# Reading a nanobody interface with MutT

Our target was MutT from Streptomyces, an 8-oxo-dGTP pyrophosphatase of the NUDIX family. The site combined a cluster of acidic side chains, a largely nonpolar strand surface and loops bearing aromatic residues.

Target sequence: MPPEQYAETVMKATAFACLYFTDEHDNPLQLRAVYSRIHPWQLAGGTMDPGERPWETALRECREETGIVFDGPAKLLASVFGQPGREWPYATIGFVFEGGRLTSGQIRSLTLDPAEHDEARVLSMPEWQKLMPRRDFARLEAVVEARRTGTAAFFDSWDWEDQ

Starting nanobody, a 125-residue VHH: EVQLVESGGGLVQPGGSLRLSCAASGFTFSKYHMSWVRQAPGKGLEWIGRIRANGFTSYNPSLKSLVTISRDNSKNTLYLQMNSLRAEDTATYYCARESPDELFGFPSPYYMDYWGQGTTVTVSS

Computed backbone of the complex, before any changes:
Amino acid sequence: MPPEQYAETVMKATAFACLYFTDEHDNPLQLRAVYSRIHPWQLAGGTMDPGERPWETALRECREETGIVFDGPAKLLASVFGQPGREWPYATIGFVFEGGRLTSGQIRSLTLDPAEHDEARVLSMPEWQKLMPRRDFARLEAVVEARRTGTAAFFDSWDWEDQ
Amino acid sequence: EVQLVESGGGLVQPGGSLRLSCAASGFTFSKYHMSWVRQAPGKGLEWIGRIRANGFTSYNPSLKSLVTISRDNSKNTLYLQMNSLRAEDTATYYCARESPDELFGFPSPYYMDYWGQGTTVTVSS
């Protein structure tokens, strides 16, 4: 079997990458997605384009969605695996990278892409807990913990809907 | 109803240039990301690139030096400039509107929910 024919028979996945930022007090930054009622609060990030590596995607999406040009190192905080869902026939692999701490000036200077996000908020974890679905908040908690401990989190199950 | 109509295809010599247009109607063009995709005869779909609503562009690395995507939101028109065309660039070229999946938290899988009929480019040799 030629290599290109064999490649059609193996597991397929899409991939995403994003950056985790906080303010100077470690309160997370999240963006409100205009297209999602169920998962409104999200990190800056998106789907990898053909030919990109995960870090390249994280940097590109961050600049496109927030205006931030992040120049720090690639440091992994979490990886994600999701099985195919009801409406998406491929598995999903995700990468959450460390974005660092933003100054008040940087937060005020965010330039959102209104096609994707209409609001940015920096809130404490108790405040985020009140606004997010339970499973979404649990994923944010793991990212917070990964920054604190230096040990990346791993999620090997992905729920397209909360139950 | 959403409509996307490509134009500007035709016969061009190797080494030549061509500019394709995509006229959009039935939606707020300025609020959507737009893509170009092509399909050579007997081949699968090949993503060319995307332009975001805010103007940022991303390209397939194999095509990046040959193509430029632009948009004019005042005319609801998407453009694809192609240069240094080769026989392998013979294909049907489609514009598409991109929409993120509403159900996925972050990041969404994208899909192209509306497509044009395509315009055919033939590079003669």

All the structures and binding outcomes here came from computation, and none was measured. Numbering runs sequentially along each chain, without an antibody scheme, and residues are the nanobody's unless I assign them to MutT or the target. We'll compare each design with the incumbent, the best one up to that point.

## The CDR2 face and the CDR3 loop

The first design combined R52L in CDR2 with E102S and P107E in CDR3, and was predicted to be very harmful. No reliable pose emerged. R52 had formed salt bridges with MutT's E61, E64, E65, D113 and E116, which leucine cannot do. E102 had rested against target Y35, and P107 against target F16 and G46, an awkward place for a charge. Any of the swaps could have contributed.

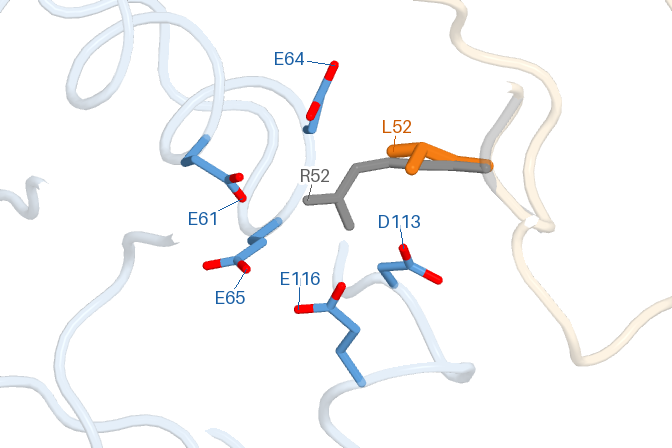
R52L laid onto the earlier pose near target E61, E64, E65, D113 and E116, with the old side chain gray, the new one orange and target residues blue. Here and below, any dashes link polar atoms that lie close in one sampled model; only those that persist from model to model count as bonds in the text.

The CDR3 swaps F104I, P109D and Y110R were together predicted to be harmless, but without a gain the incumbent stayed. Position 104 moved from MutT's W160 to its F16 and W158, while position 109 lost its packing against target W88. R110 replaced a hydrogen bond to target E116 with a salt bridge, so gains and losses may have cancelled.

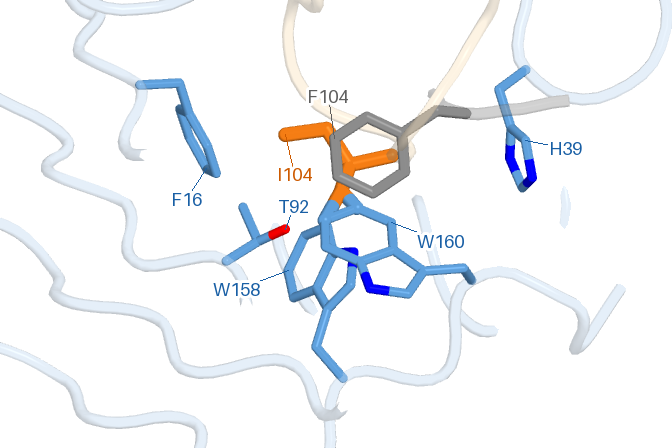
F104I among target F16, W158 and W160.

For R50Y, R52N and P107Y, the prediction was severe harm. The nanobody could not be placed with confidence. Both CDR2 arginines were gone, including R50, the salt-bridge partner of MutT's D49. Losing positive charge opposite an acidic surface was a plausible cause, although the bulky tyrosine at 107 may also have mattered.

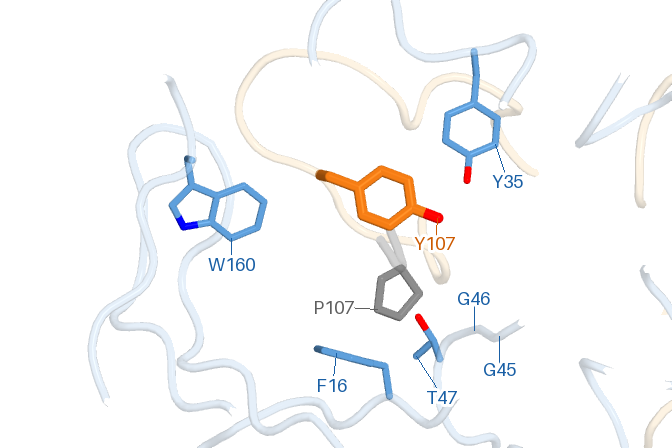
P107Y laid onto the earlier pose beside target F16, G45, G46 and T47.

S58G, alone in CDR2, came out as harmless in the prediction. Serine had only grazed MutT's D49, R60 and E64, and glycine kept no lasting contact. Apparently there was little to lose.

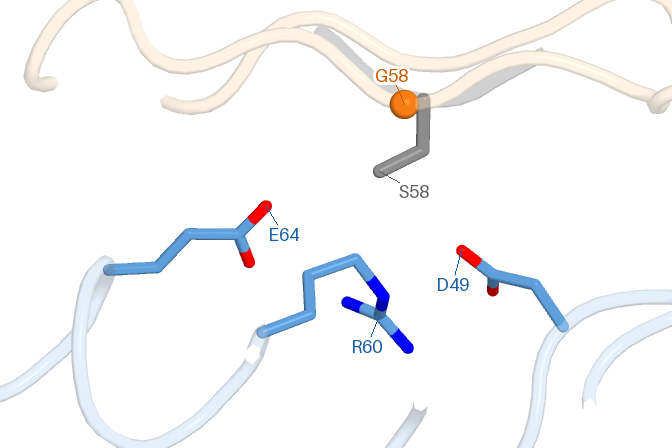
S58G near target D49, R60 and E64.

Next came P107I, predicted to be harmless. Isoleucine kept proline's contacts with MutT's F16 and G46 and added its G45, while neighboring F106 gained a backbone hydrogen bond to target L43. The extra contacts brought no advantage, but the proline ring was evidently dispensable.

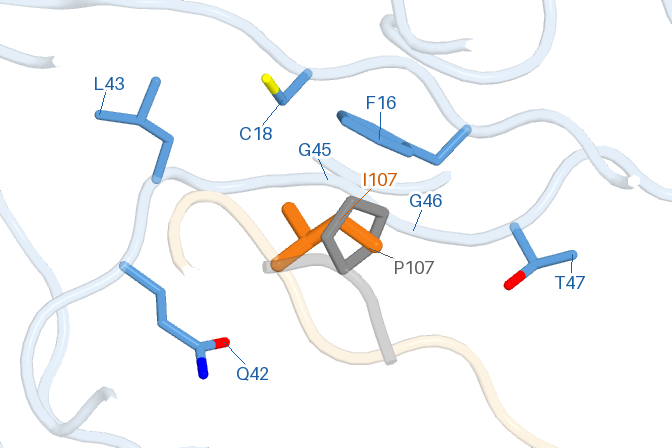
P107I against target F16, G45 and G46.

Pairing R50W with P100A in CDR3 was predicted to be very harmful. The pair gave no dependable pose. Tryptophan could not replace the salt bridge to MutT's D49, and alanine offered less surface where proline had met target Y35. This design alone could not separate those effects.

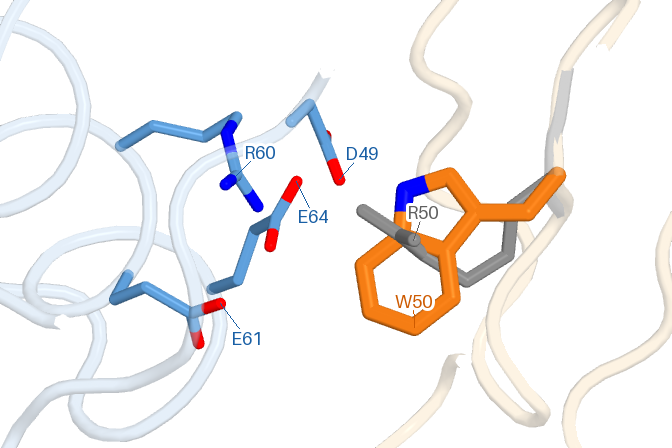
R50W laid onto the earlier pose near target D49, R60, E61 and E64.

The single CDR2 swap F56N was predicted to do great harm. Phenylalanine had lain against MutT's R63 and E64, and with asparagine no convincing complex formed. Charged side chains have greasy stems, and the ring probably used these as a packing surface.

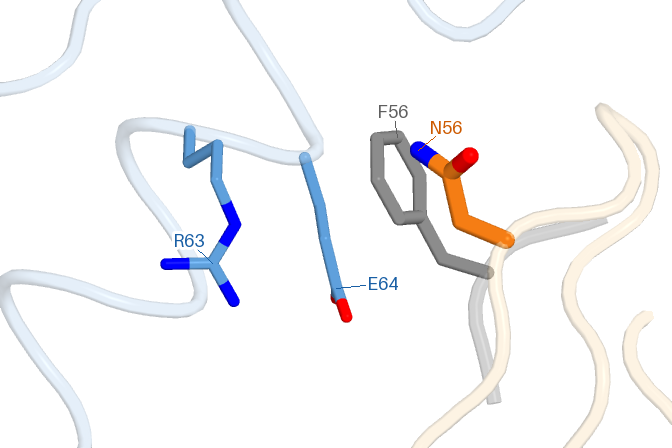
F56N beside target R63 and E64.

R50Y with P107S was also predicted to be very harmful, and left the pose uncertain. Tyrosine removed the charge facing MutT's D49, and serine put a small polar group where proline had met target F16. Every design lacking R50 had now fared badly, which pointed toward that arginine without isolating it.

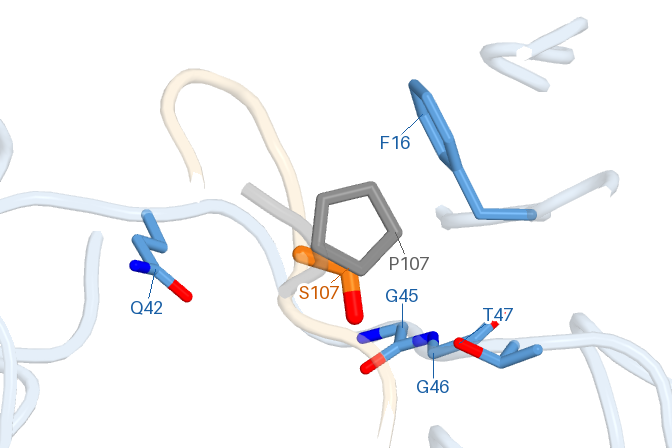
P107S near target F16, G45 and G46.

Three CDR3 swaps, L103Y, G105T and P107F, were jointly predicted to be harmless. Positions 103 and 105 had hardly engaged the target. Now Y103 leaned on MutT's I38, and T105 met its H39, D136 and W158 and hydrogen-bonded to its R139. F107 covered target F16, G46 and T47. The added contacts did not explain the unchanged outcome, and the start remained the incumbent.

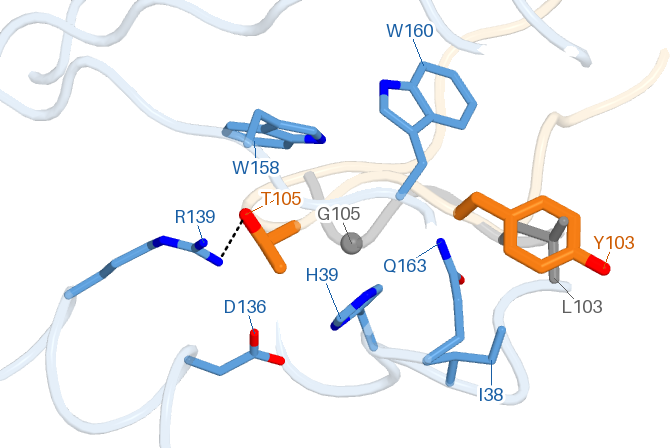
L103Y and G105T among target I38, H39, D136, R139 and W158.

## Around the acidic cluster and the strand surface

H33R, in CDR1, was predicted to be very helpful and became the incumbent. Histidine's hydrogen bond to MutT's E116 turned into a salt bridge. Arginine is longer and more reliably charged, which likely suited this acidic spot. Elsewhere, S108 gained a hydrogen bond to target Q42, F104 reached target T92, and R52 lost its bridge to target D113.

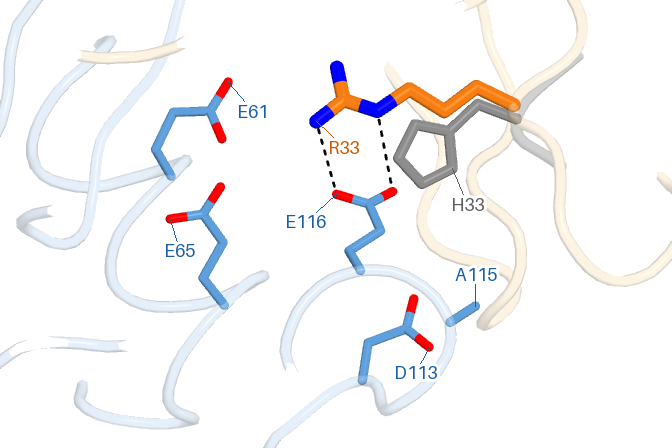
H33R facing target E116, with target E61, E65 and D113 nearby.

On that background, P107N with S108I was predicted to be harmful. Asparagine still touched MutT's F16 but gave up its G45 and G46. Isoleucine lost serine's hydrogen bond to target Q42 and its packing against target Y35. Reversing the polarity of these neighbors may have mismatched either or both.

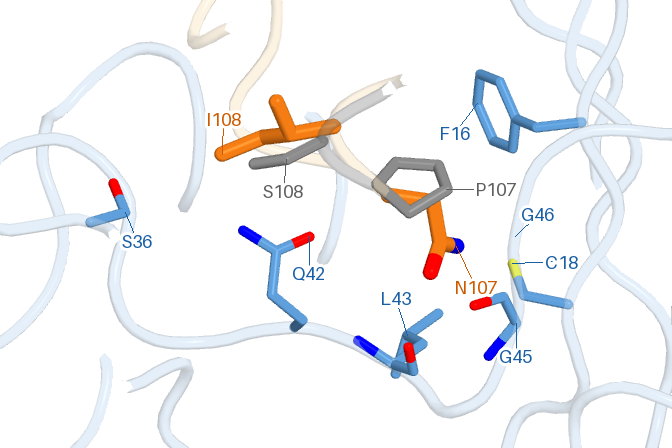
P107N and S108I near target F16, Q42, G45 and G46.

R52K with F104M was predicted to be helpful, and both swaps were carried forward. Lysine kept the bridges to MutT's E61 and E64 but not those to its E65 and E116. Flexible methionine settled against target W88 and W160, whereas phenylalanine had touched target T92. S58 also gained a hydrogen bond to target D49. Neither swap could take sole credit, but counting salt bridges would have misled us.

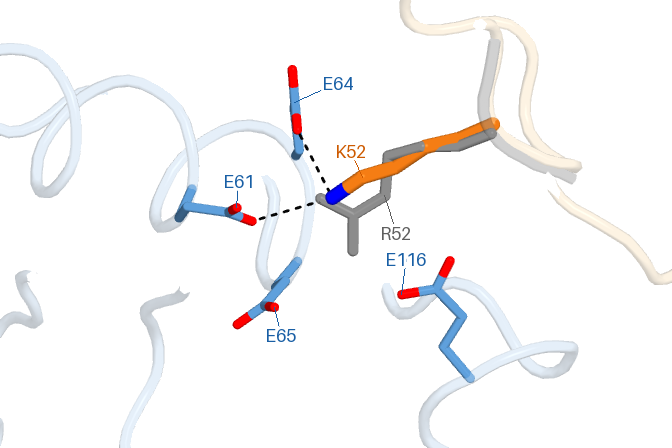
R52K among target E61, E64, E65 and E116.

The prediction for Y110K alone was very harmful. Tyrosine's hydrogen bond to MutT's E116 vanished, and lysine merely brushed target T47 and W88. N54 also lost its bond to the backbone of target E64, although K52 picked up target E116. Arginine at 110 had reached that glutamate in an earlier background, so making the contact probably mattered more than carrying a charge.

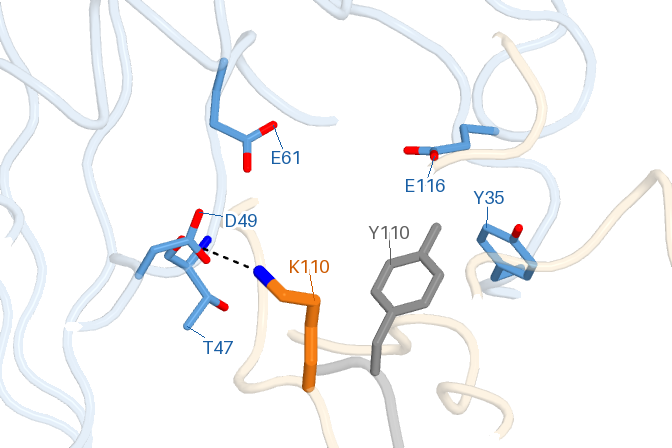
Y110K with target Y35, T47 and E116.

Combining K31L in CDR1 with R50H and P109M was predicted to be highly harmful. Position 31 still only skimmed MutT's A115, and methionine preserved the packing against target W88. Histidine, shorter and mostly neutral, lost the salt bridge to target D49, making position 50 the likeliest culprit.

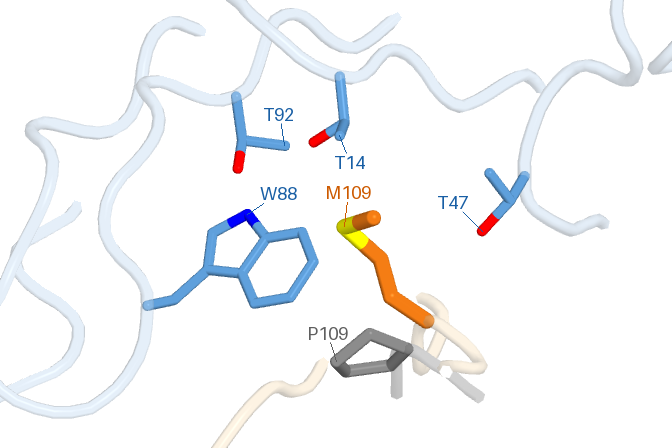
P109M beside target T14, T47, W88 and T92.

N54L, S58R and E102D were predicted to be harmful as a set. Leucine stayed against MutT's D113 but could not hydrogen-bond to the backbone of its E64. R58 traded a hydrogen bond for salt bridges to target D49 and E52, yet sat near the like-charged target R60. The shorter D102 lost both a salt bridge and a backbone bond to target R37, and Y110 let go of target E116. Those costs seemingly outweighed the new bridges.

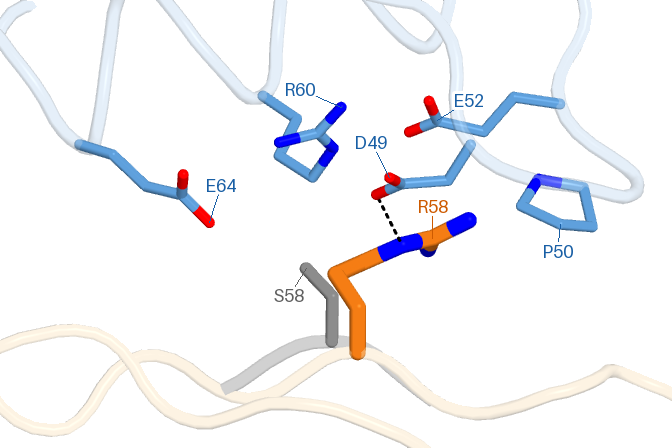
S58R among target D49, E52 and R60.

With F56K, the predicted effect was very harmful. The ring's packing against MutT's E64 dwindled to a glancing touch, and N54, S58 and framework P61 each lost a contact. Like asparagine before it, lysine lacked the broad, flat face that appeared to steady this region.

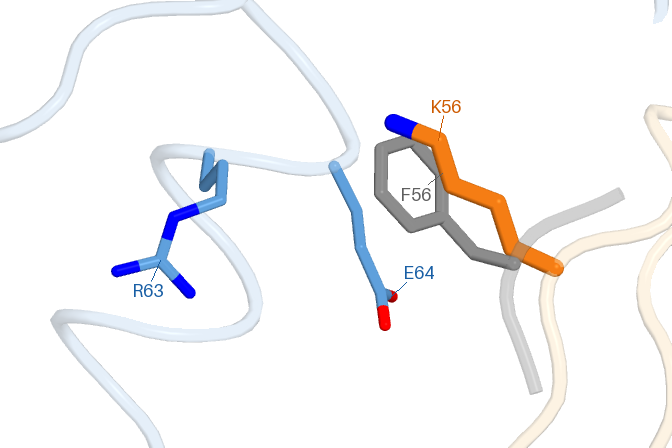
F56K beside target R63 and E64.

## The target's flanking loops

The CDR3 combination D101L, M104N and P107V was predicted to be helpful and took over as incumbent. D101 had scarcely met the target, whereas leucine packed against MutT's E87 and W88. N104 left target W88, kept target W160 and added target H39. Using both side chain and backbone, it hydrogen-bonded to MutT's R139 and W158 and to the backbone of its D159, W160 and D162. V107 added target G45, much as isoleucine had. An amide both donates and accepts hydrogen bonds, which made that network an attractive explanation, though no design isolated it.

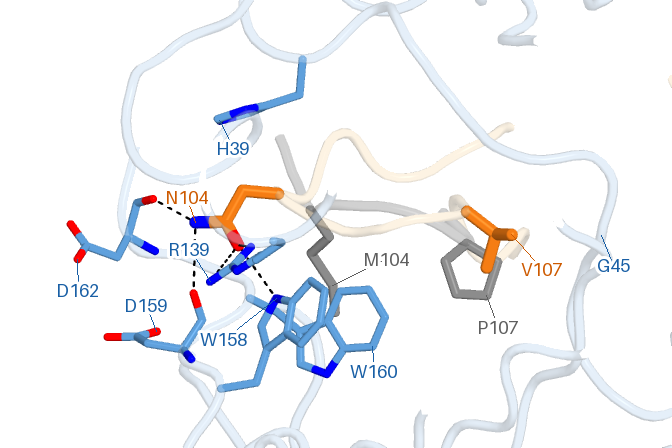
M104N and P107V, with the old binder laid onto the new pose, near target G45, R139, W158 and W160.

N54K with P100A was predicted to be harmless, and neither swap was kept. Lysine stayed against MutT's D113 and added a hydrogen bond to the backbone of its L112. Alanine still met target Y35, suggesting that R50W had been the trouble in the earlier pairing with P100A.

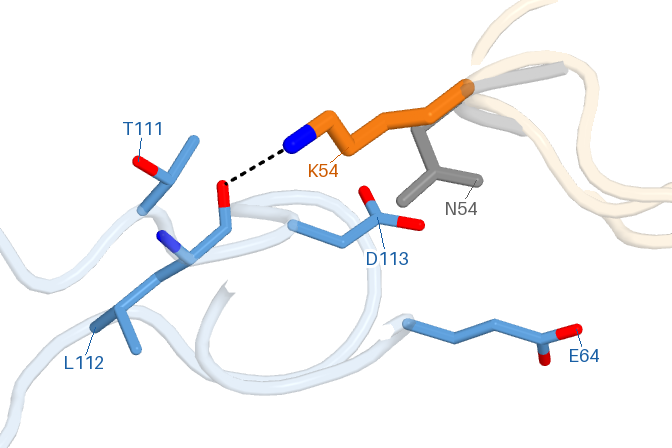
N54K near target L112 and D113.

## The whole interface

The best design carried H33R, R52K, D101L, F104N and P107V. It was predicted to be far better than the start, with a confidently modelled interface.

Its sequence: EVQLVESGGGLVQPGGSLRLSCAASGFTFSKYRMSWVRQAPGKGLEWIGRIKANGFTSYNPSLKSLVTISRDNSKNTLYLQMNSLRAEDTATYYCARESPLELNGFVSPYYMDYWGQGTTVTVSS

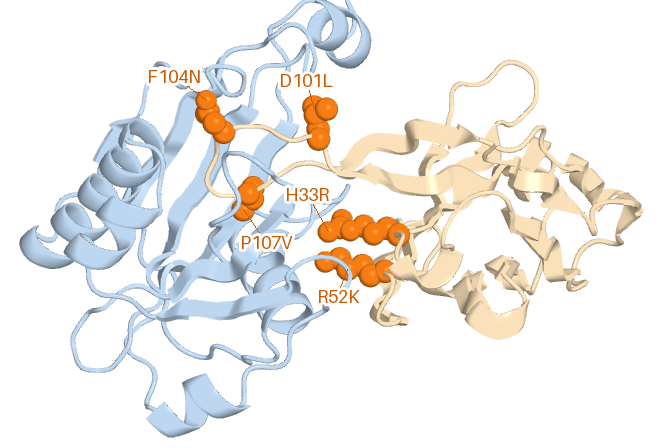
The final complex, with the target pale blue, the binder pale orange and side chains that differ from the start as orange spheres.

So what did this target want? Opposite its acidic surface, the predictions favored well-placed positive charges: R33 for target E116, R50 for target D49, and lysine or arginine at 52 for target E61 and E64. They also favored phenylalanine at 56, and a side chain at 110 able to bond with target E116.

In CDR3, they favored a nonpolar residue at 107 against target F16, beside F106, which packed extensively but was never varied. The preferred combination also had leucine at 101 and hydrogen-bonding side chains at 102, 104 and 108, though that evidence came from grouped swaps.

The predictions argued against polar replacements at 56, lysine at 110, and designs that removed the charge at 50 or 52 or made 107 polar. Even on this acidic target, added positive charge was favored only where it found a partner without costing other important contacts.